The target is acyl carrier protein, the small helical protein that carries growing acyl chains during fatty acid synthesis. The site is a stretch of helices and connecting loops where acidic and hydrophobic side chains lie close together, and the binder is an antibody Fv. The structures here are all modeled, so read every effect on binding as a prediction rather than a measurement.

Target sequence: MSAAEIKDKVYDIIVSKMGVNKDQIKPESKFADDLGADSLDTVELIMELENEFGVQIPDEDAEKIGTVQQAIDYIVNKKVS

Starting design: VH: QVQLVQSGAEVKKPGASVKVSCKASGYTFTDSKIHWVRQAPGQGLEWMGRIHAKNGSTKYAPRLQDRVTMTRDTSTSTVYMELSSLRSEDTAVYYCARGLIGPSSSMDVWGQGTTVTVSS VL: DVVMTQSPLSLPVTLGQPASISCKSSQSFGFLGIESSANWFQQRPGQSPRRLIYKNSNRASGVPDRFSGSGSGTDFTLKISRVEAEDVGVYYCMQEQPSQATFGQGTRLEIK

The two are predicted to dock like this:
């Protein structure tokens, strides 16, 4: 799966879980400040990313992800290694 | 002006269900989440759950998840909270409260409250 | 379950004197850039709750500057620099956690 395909699927998950429009999402968008994710959204969003891409995102790694691009980069790195 | 207006008071018997409405106005309804919070007489605030207005996604308090259902109607900008299998301890004022997308989002505007009385 | 513990539960204060309310969360978190934070609400007698403070220290629109919030992690504080008669009511802290939102028990502020 290419990085472009990963990006597109991550955007789709954010639209689905957060109720934002796809054109509101940018690589530098912060889940909290820019996309309006609340604490109640976080576990479900993480689980959906894990399920869609077949990866595991431990709590310590989820704490380091704050932007959309960081989530994409994390998934890209996991799928390469 | 941003407002949340709730339906009127309800009196119910144990075992019945109640459905309370919360109509939003003065802003883009689908940019919001709606929380439900109740307050029994002389008691504190208890969070019941939250629904995303745009897609209807819900999260319920674990203690209520088997009895509470939240829905919304985007065409009327209205959220509904239904509580089933009512007990006397469900007697409370039920509030809806708005959360917007953004850094200042949680429960910034509250409805007037709806009194639900459960008595035999 | 996450518990938010407020102290004191009853707070008699002389007009014009400061007041301080503590709130402690039983856990903290920081997923996806969303960290543990406290929100503070005021409920005057017979009224709906009103938001005072969000994300630990940000005053909500229309809230007087005599109200301030502070804290991080699991320990949070609401302060009123000079209590006025209109401040009578119950004050709640609240935190949204991954599993649920949780309110503290409330602190009843009274003029003595």
């Amino acid at each position: 799966m290419s990085a472009a395909e990963i990006k597109d699927k991550v955007y789709d998950i954010i639209v689905s879980k957060m109720g934002v429009n796809k054109d509101q999402i940018k690589p530098e968008s912060k889940f909290a400040d820019d996309l309006g994710a609340d604490s109640l959204d976080t576990v479900e969003l993480i689980m959906e990313l894990e399920n869609e891409f077949g990866v595991q995102i431990p709590d310590e790694d989820a704490e380091k992800i704050g932007t959309v691009q960081q989530a994409i980069d994390y998934i890209v790195n996991k799928k390469v290694s | 002006q941003v407002q949340l207006v709730q339906s009127g008071a309800e009196v119910k018997k144990p075992g019945a269900s109640v459905k309370v409405s919360c109509k939003a106005s003065g802003y883009t309804f689908t940019d919001s989440k709606i929380h439900w919070v109740r307050q029994a007489p002389g008691q504190g605030l208890e969070w019941m759950g939250r629904i995303h207005a745009k897609n209807g996604s819900t999260k319920y308090a674990p203690r209520l998840q088997d009895r509470v259902t939240m829905t919304r109607d985007t065409s009327t900008s209205t959220v509904y909270m239904e509580l089933s299998s009512l007990r006397s301890e469900d007697t409370a004022v039920y509030y809806c409260a708005r959360g917007l997308i953004g850094p200042s989002s949680s429960m910034d505007v509250w409805g007037q409250g709806t009194t639900v009385t459960v008595s035999s | 379950d996450v518990v938010m513990t407020q102290s004191p539960l009853s707070l008699p204060v002389t007009l014009g004197q400061p007041a301080s309310i503590s709130c402690k969360s039983s856990q903290s978190f920081g997923f996806l850039g969303i960290e543990s934070s406290a929100n503070w609400f005021q409920q005057r007698p017979g009224q709906s709750p009103r938001r005072l403070i969000y994300k630990n220290s940000n005053r909500a629109s229309g809230v007087p500057d005599r109200f301030s919030g502070s804290g991080s992690g699991t320990d949070f504080t609401l302060k009123i620099s000079r209590v006025e008669a209109e401040d009578v009511g119950v004050y709640y802290c609240m935190q949204e956690q991954p599993s649920q939102a949780t309110f503290g028990q409330g602190t009843r502020l009274e003029i003595k």

Numbering is sequential along each chain. Binder residues carry HC or LC, for heavy or light chain, and all others belong to the target.

The first candidate is HC K54Y, in CDR-H2, where the lysine lies against target Gly19 and hydrogen-bonds to its backbone and to Asn21. Once the change is introduced, the predicted interaction is much the same. The tyrosine spreads over Gly19, Val20 and Asn21, while HC His52 gains contact with Met18 and Gly19. The added contact may simply offset the lysine's lost hydrogen bonds, and the starting design remains the current lead.

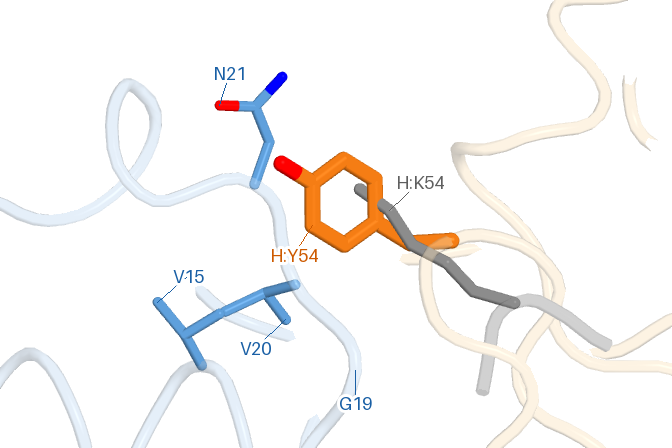
HC K54Y, with the old side chain in gray, the new one in orange, and target Val15, Gly19, Val20 and Asn21 in blue. These views use one predicted model apiece and draw its polar contacts as dashes; the text follows the consensus of the predictions, so the two can differ.

HC R50H replaces a CDR-H2 arginine that forms salt bridges with target Asp38 and Asp41 and leans on Leu40. With histidine in place, predicted binding falls. The candidate cannot be placed reliably on the target, so its contacts are unknown, but a shorter, mostly neutral side chain would probably give up the charge pairing.

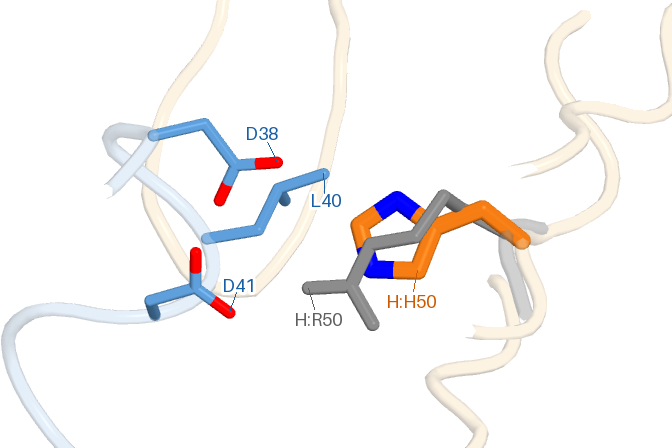
HC R50H, laid onto the earlier design's pose, with target Asp38, Leu40 and Asp41.

LC G30K changes a CDR-L1 glycine that only grazes target Ala62 and Glu63. The computed effect on binding is favorable, and this becomes the current lead. The lysine scarcely reaches Glu63, though neighboring LC Phe31 now rests on Ala62. Longer-range attraction to the acidic surface or a shift in the loop could be responsible; the contacts do not settle it.

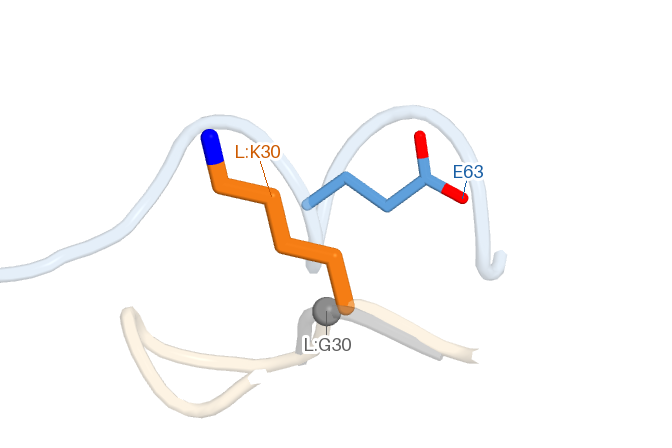
LC G30K beside target Glu63.

Next is HC K33R + K54G. In the current lead, HC Lys33 of CDR-H1 pairs with target Asp38 and Asp41, and HC Lys54 touches Gly19. The modeled complex comes out about as stable as before, and neither change is kept. The arginine preserves the salt bridges and adds a hydrogen bond to the Gly36 backbone, while the glycine makes no lasting contact and HC His52 trades its bond to Asp41 for one to the Met18 backbone. Gains and losses may cancel, or neither change may matter much.

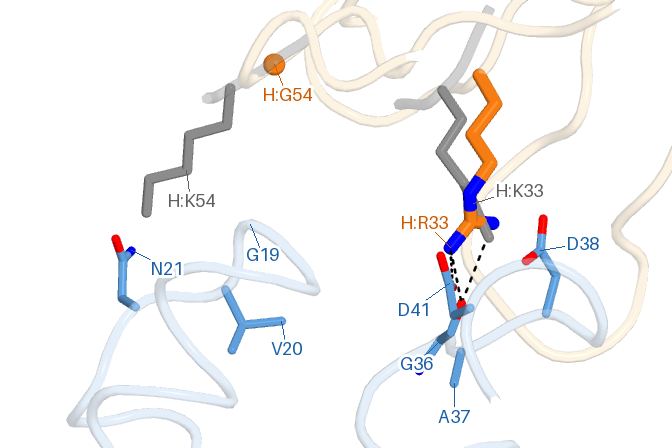
HC K33R + K54G with target Gly19 to Asn21, Gly36 to Asp38, and Asp41.

HC H52Y + LC F29H alters a CDR-H2 histidine hydrogen-bonded to target Asp41 and a CDR-L1 phenylalanine lying on Ser39. Once both are introduced, the predicted interaction persists essentially unaltered, so the current lead stands. The tyrosine still bonds to Asp41 and also covers Met18 and Gly19, the new histidine hydrogen-bonds to Ser39, and LC Leu32 loses touch with Thr42. It looks like an even exchange.

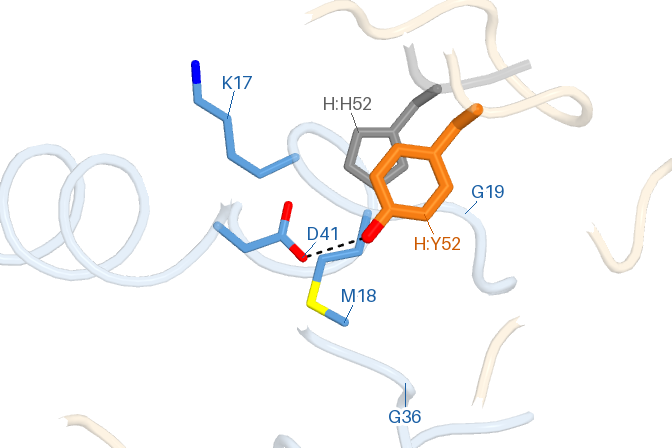
HC H52Y with target Lys17, Met18, Gly19, Gly36 and Asp41.

HC S57V changes a CDR-H2 serine at the fringe of the site, near target Lys17 and Glu44. With valine in place, computed binding stays level, and the serine is retained. Valine merely brushes Ser16 and Lys17, probably burying too little surface to count.

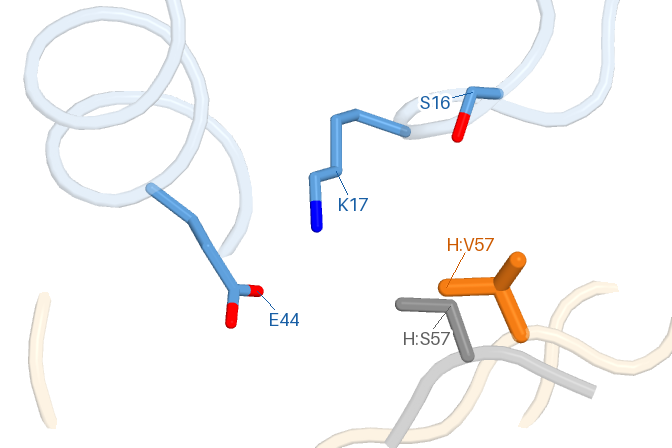
HC S57V near target Ser16, Lys17 and Glu44.

HC P103K replaces a CDR-H3 proline in marginal contact with target Asp33. The predicted effect on binding is detrimental. The lysine finds no stable partner despite the nearby acid. Contacts explain little here, but the proline may help hold the loop in shape.

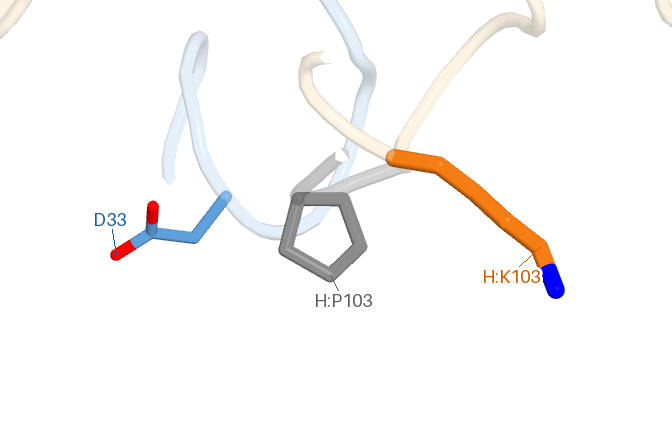
HC P103K near target Asp33.

HC H52K + LC E96L returns to the histidine at target Asp41 and also changes a CDR-L3 glutamate, which sits close to the like charge of Asp38 and bonds to Ser39 through its backbone. The pair is predicted to stabilize the complex and joins LC G30K in the current lead. The lysine makes a salt bridge with Asp41 and a hydrogen bond to the Lys17 backbone. The leucine lies against Asp38 and keeps the Ser39 bond, while HC Lys59 gains a bond to the Leu40 backbone. Adding an attraction and removing a repulsion both make sense, but their contributions cannot be separated.

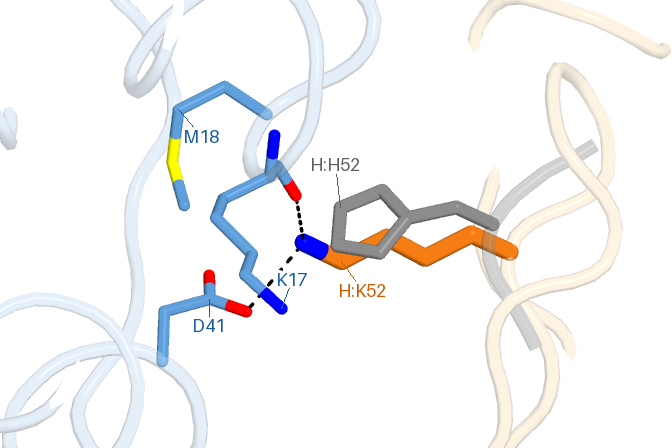
HC H52K with target Lys17, Met18 and Asp41.

LC L32M concerns the CDR-L1 leucine nestled among target Phe31, Thr42, Leu45, Ile46 and Ile65, with backbone hydrogen bonds to Ala62 and Ile65. Once methionine is introduced, the modeled interaction weakens. It reaches the same pocket residues, but both it and LC Gly33 lose their backbone bonds to Ile65, and HC Lys59 loses its bond to Leu40. The longer, more flexible side chain probably seats the loop less well.

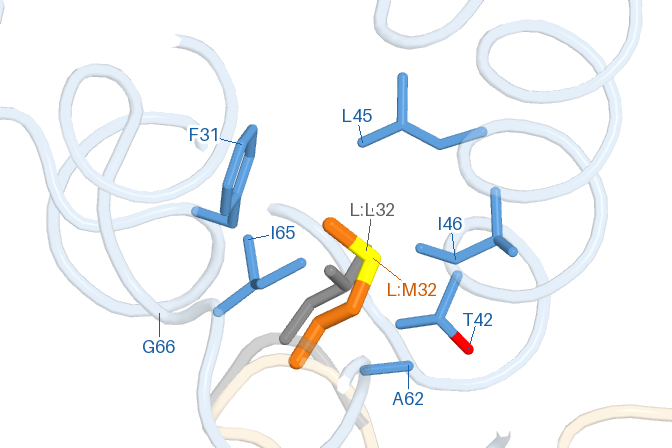
LC L32M among target Phe31, Thr42, Leu45, Ile46, Ala62 and Ile65.

LC L96Q + Q97N changes the leucine against target Asp38 and the adjacent glutamine, which just skims Ser39 and Leu40. With these in place, predicted binding falls. Both new residues bond to Ser39 through their backbones, but the packing against Asp38 is gone, as are the HC Lys33 salt bridge to Asp41 and the HC Lys59 bond to Leu40. Losing the leucine's packing is a plausible cause, though the asparagine may share the blame.

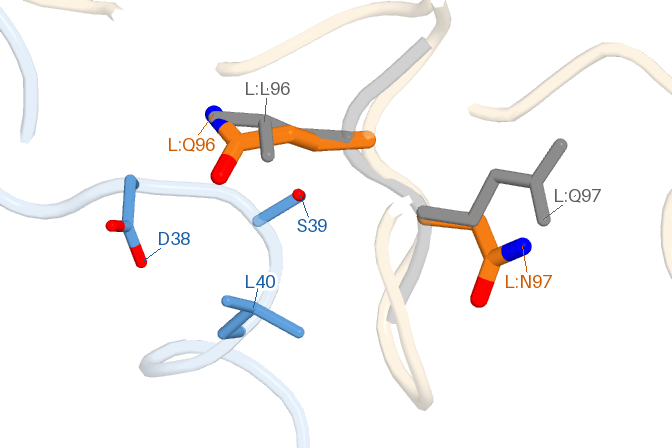
LC L96Q + Q97N with target Asp38, Ser39 and Leu40.

LC P98L replaces the CDR-L3 proline resting on target Val43. The effect on binding is computed to be unfavorable. Leucine still meets Val43 and LC Gln97 gains a backbone bond to Ser39, but HC Lys59 lets go of Leu40 and LC Phe31 of Thr42. The compact, rigid proline may help set how both chains sit on the helix.

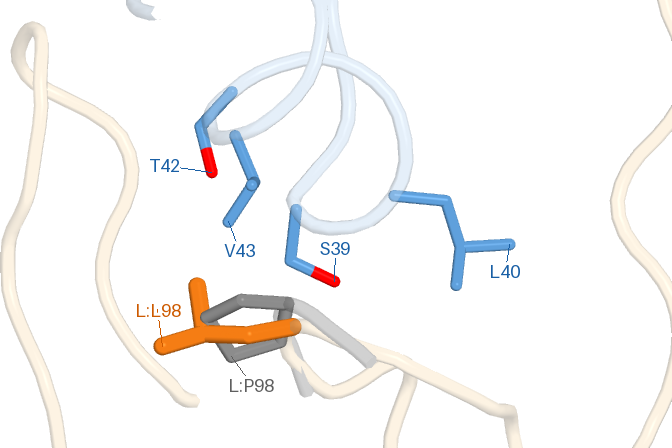
LC P98L with target Ser39, Leu40, Thr42 and Val43.

LC F29Y + L96F changes the phenylalanine on target Ser39 and the leucine on Asp38. The combination is expected to destabilize the complex. The tyrosine adds a hydrogen bond to Ser39, as does the LC Gln97 backbone, but the new phenylalanine loses Asp38 and hardly contacts Ser39, and HC Lys33 again parts from Asp41. An aromatic ring may fit poorly where leucine sat, although neither change is tested alone.

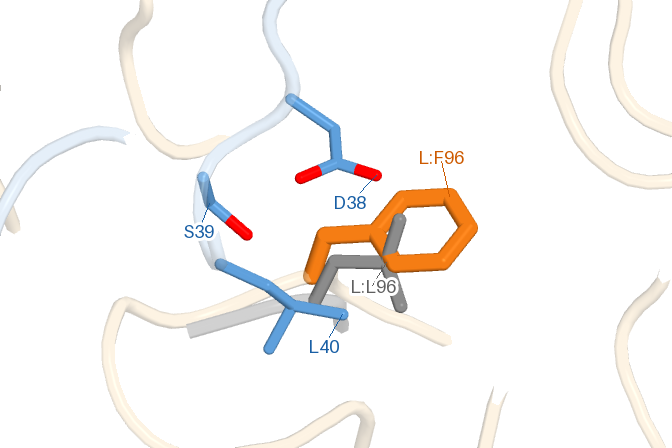
LC L96F with target Asp38, Ser39 and Leu40.

LC F31L changes the CDR-L1 phenylalanine lying across target Thr42, Ile46, Asp59 and Ala62. Once leucine is introduced, the predicted interaction strengthens, and this candidate becomes the current lead. Leucine keeps Thr42, Ile46 and Asp59 but not Ala62, and the HC Lys59 bond to Leu40 disappears. The contacts alone do not explain the gain; perhaps the smaller side chain fits with less strain.

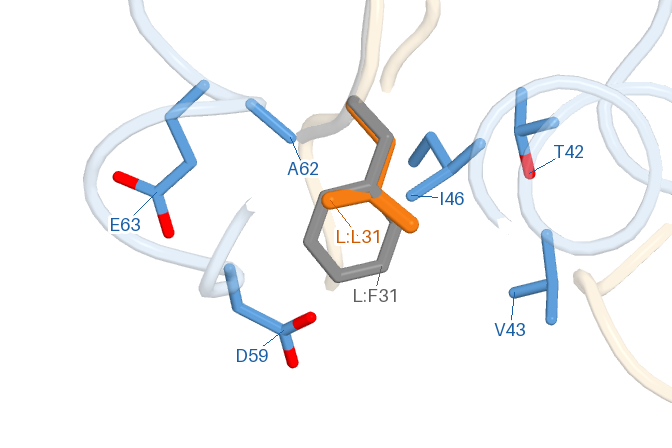
LC F31L with target Thr42, Val43, Ile46, Asp59, Ala62 and Glu63.

LC L31Y + L32V changes that same leucine on target Thr42, Ile46 and Asp59, along with its neighbor in the hydrophobic pocket. With both in place, predicted binding falls sharply. The tyrosine touches Thr42 and Val43 and hydrogen-bonds to Asp59, and LC Lys30 now meets Glu63. The valine, however, loses target Phe31, Leu45 and Ile65, including the backbone bond to Ile65. An underfilled pocket is a likely reason, though the bulky tyrosine may contribute.

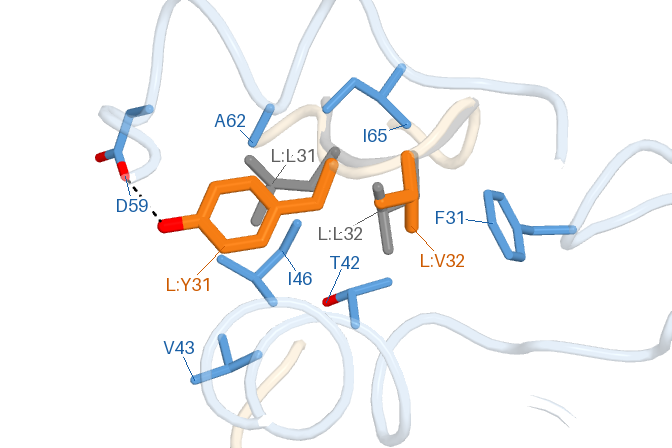
LC L31Y + L32V with target Phe31, Thr42, Val43, Ile46, Asp59, Ala62 and Ile65.

HC R50I revisits the arginine, which in the current lead lies on target Leu40 and pairs with Asp41. The modeled effect on binding is detrimental. Isoleucine keeps the Leu40 contact and HC Lys59 regains its bond there, but the salt bridge is lost. Together with the histidine result, this suggests that the position needs a positive charge with reach.

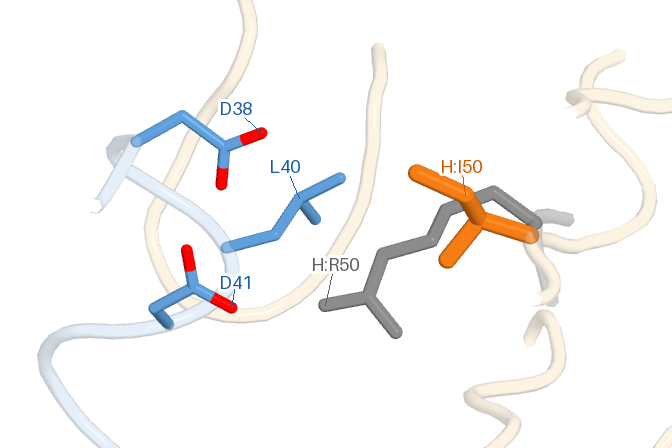
HC R50I with target Asp38, Leu40 and Asp41.

The best design overall therefore carries HC H52K and LC G30K + F31L + E96L. It is predicted to bind far better than the start, and its interface is modeled with confidence.

Final design: VH: QVQLVQSGAEVKKPGASVKVSCKASGYTFTDSKIHWVRQAPGQGLEWMGRIKAKNGSTKYAPRLQDRVTMTRDTSTSTVYMELSSLRSEDTAVYYCARGLIGPSSSMDVWGQGTTVTVSS VL: DVVMTQSPLSLPVTLGQPASISCKSSQSFKLLGIESSANWFQQRPGQSPRRLIYKNSNRASGVPDRFSGSGSGTDFTLKISRVEAEDVGVYYCMQLQPSQATFGQGTRLEIK

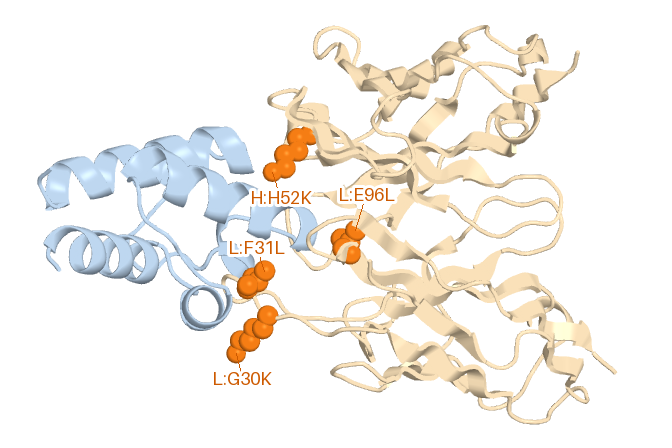
The whole final complex, with the target in pale blue, the binder in pale orange, and side chains that differ from the start as orange spheres.

The predictions favor a binder that meets target Asp38 and Asp41 with positive charge, here from HC Lys33, HC Arg50 and HC Lys52. Beside Asp38 they lean toward the neutral, aliphatic LC Leu96 over an acidic, polar or aromatic residue, though that evidence comes from paired changes. On the hydrophobic side they favor LC Leu32 in the pocket lined by target Phe31, Leu45, Ile46 and Ile65, with the loop's backbone bonds intact and LC Leu31 alongside. LC Lys30 is preferred to glycine near Glu63, while HC positions 54 and 57 appear tolerant. The predictions argue against removing the charge at HC Arg50, lengthening or shortening LC Leu32, or replacing HC Pro103 and LC Pro98, which probably shape their loops.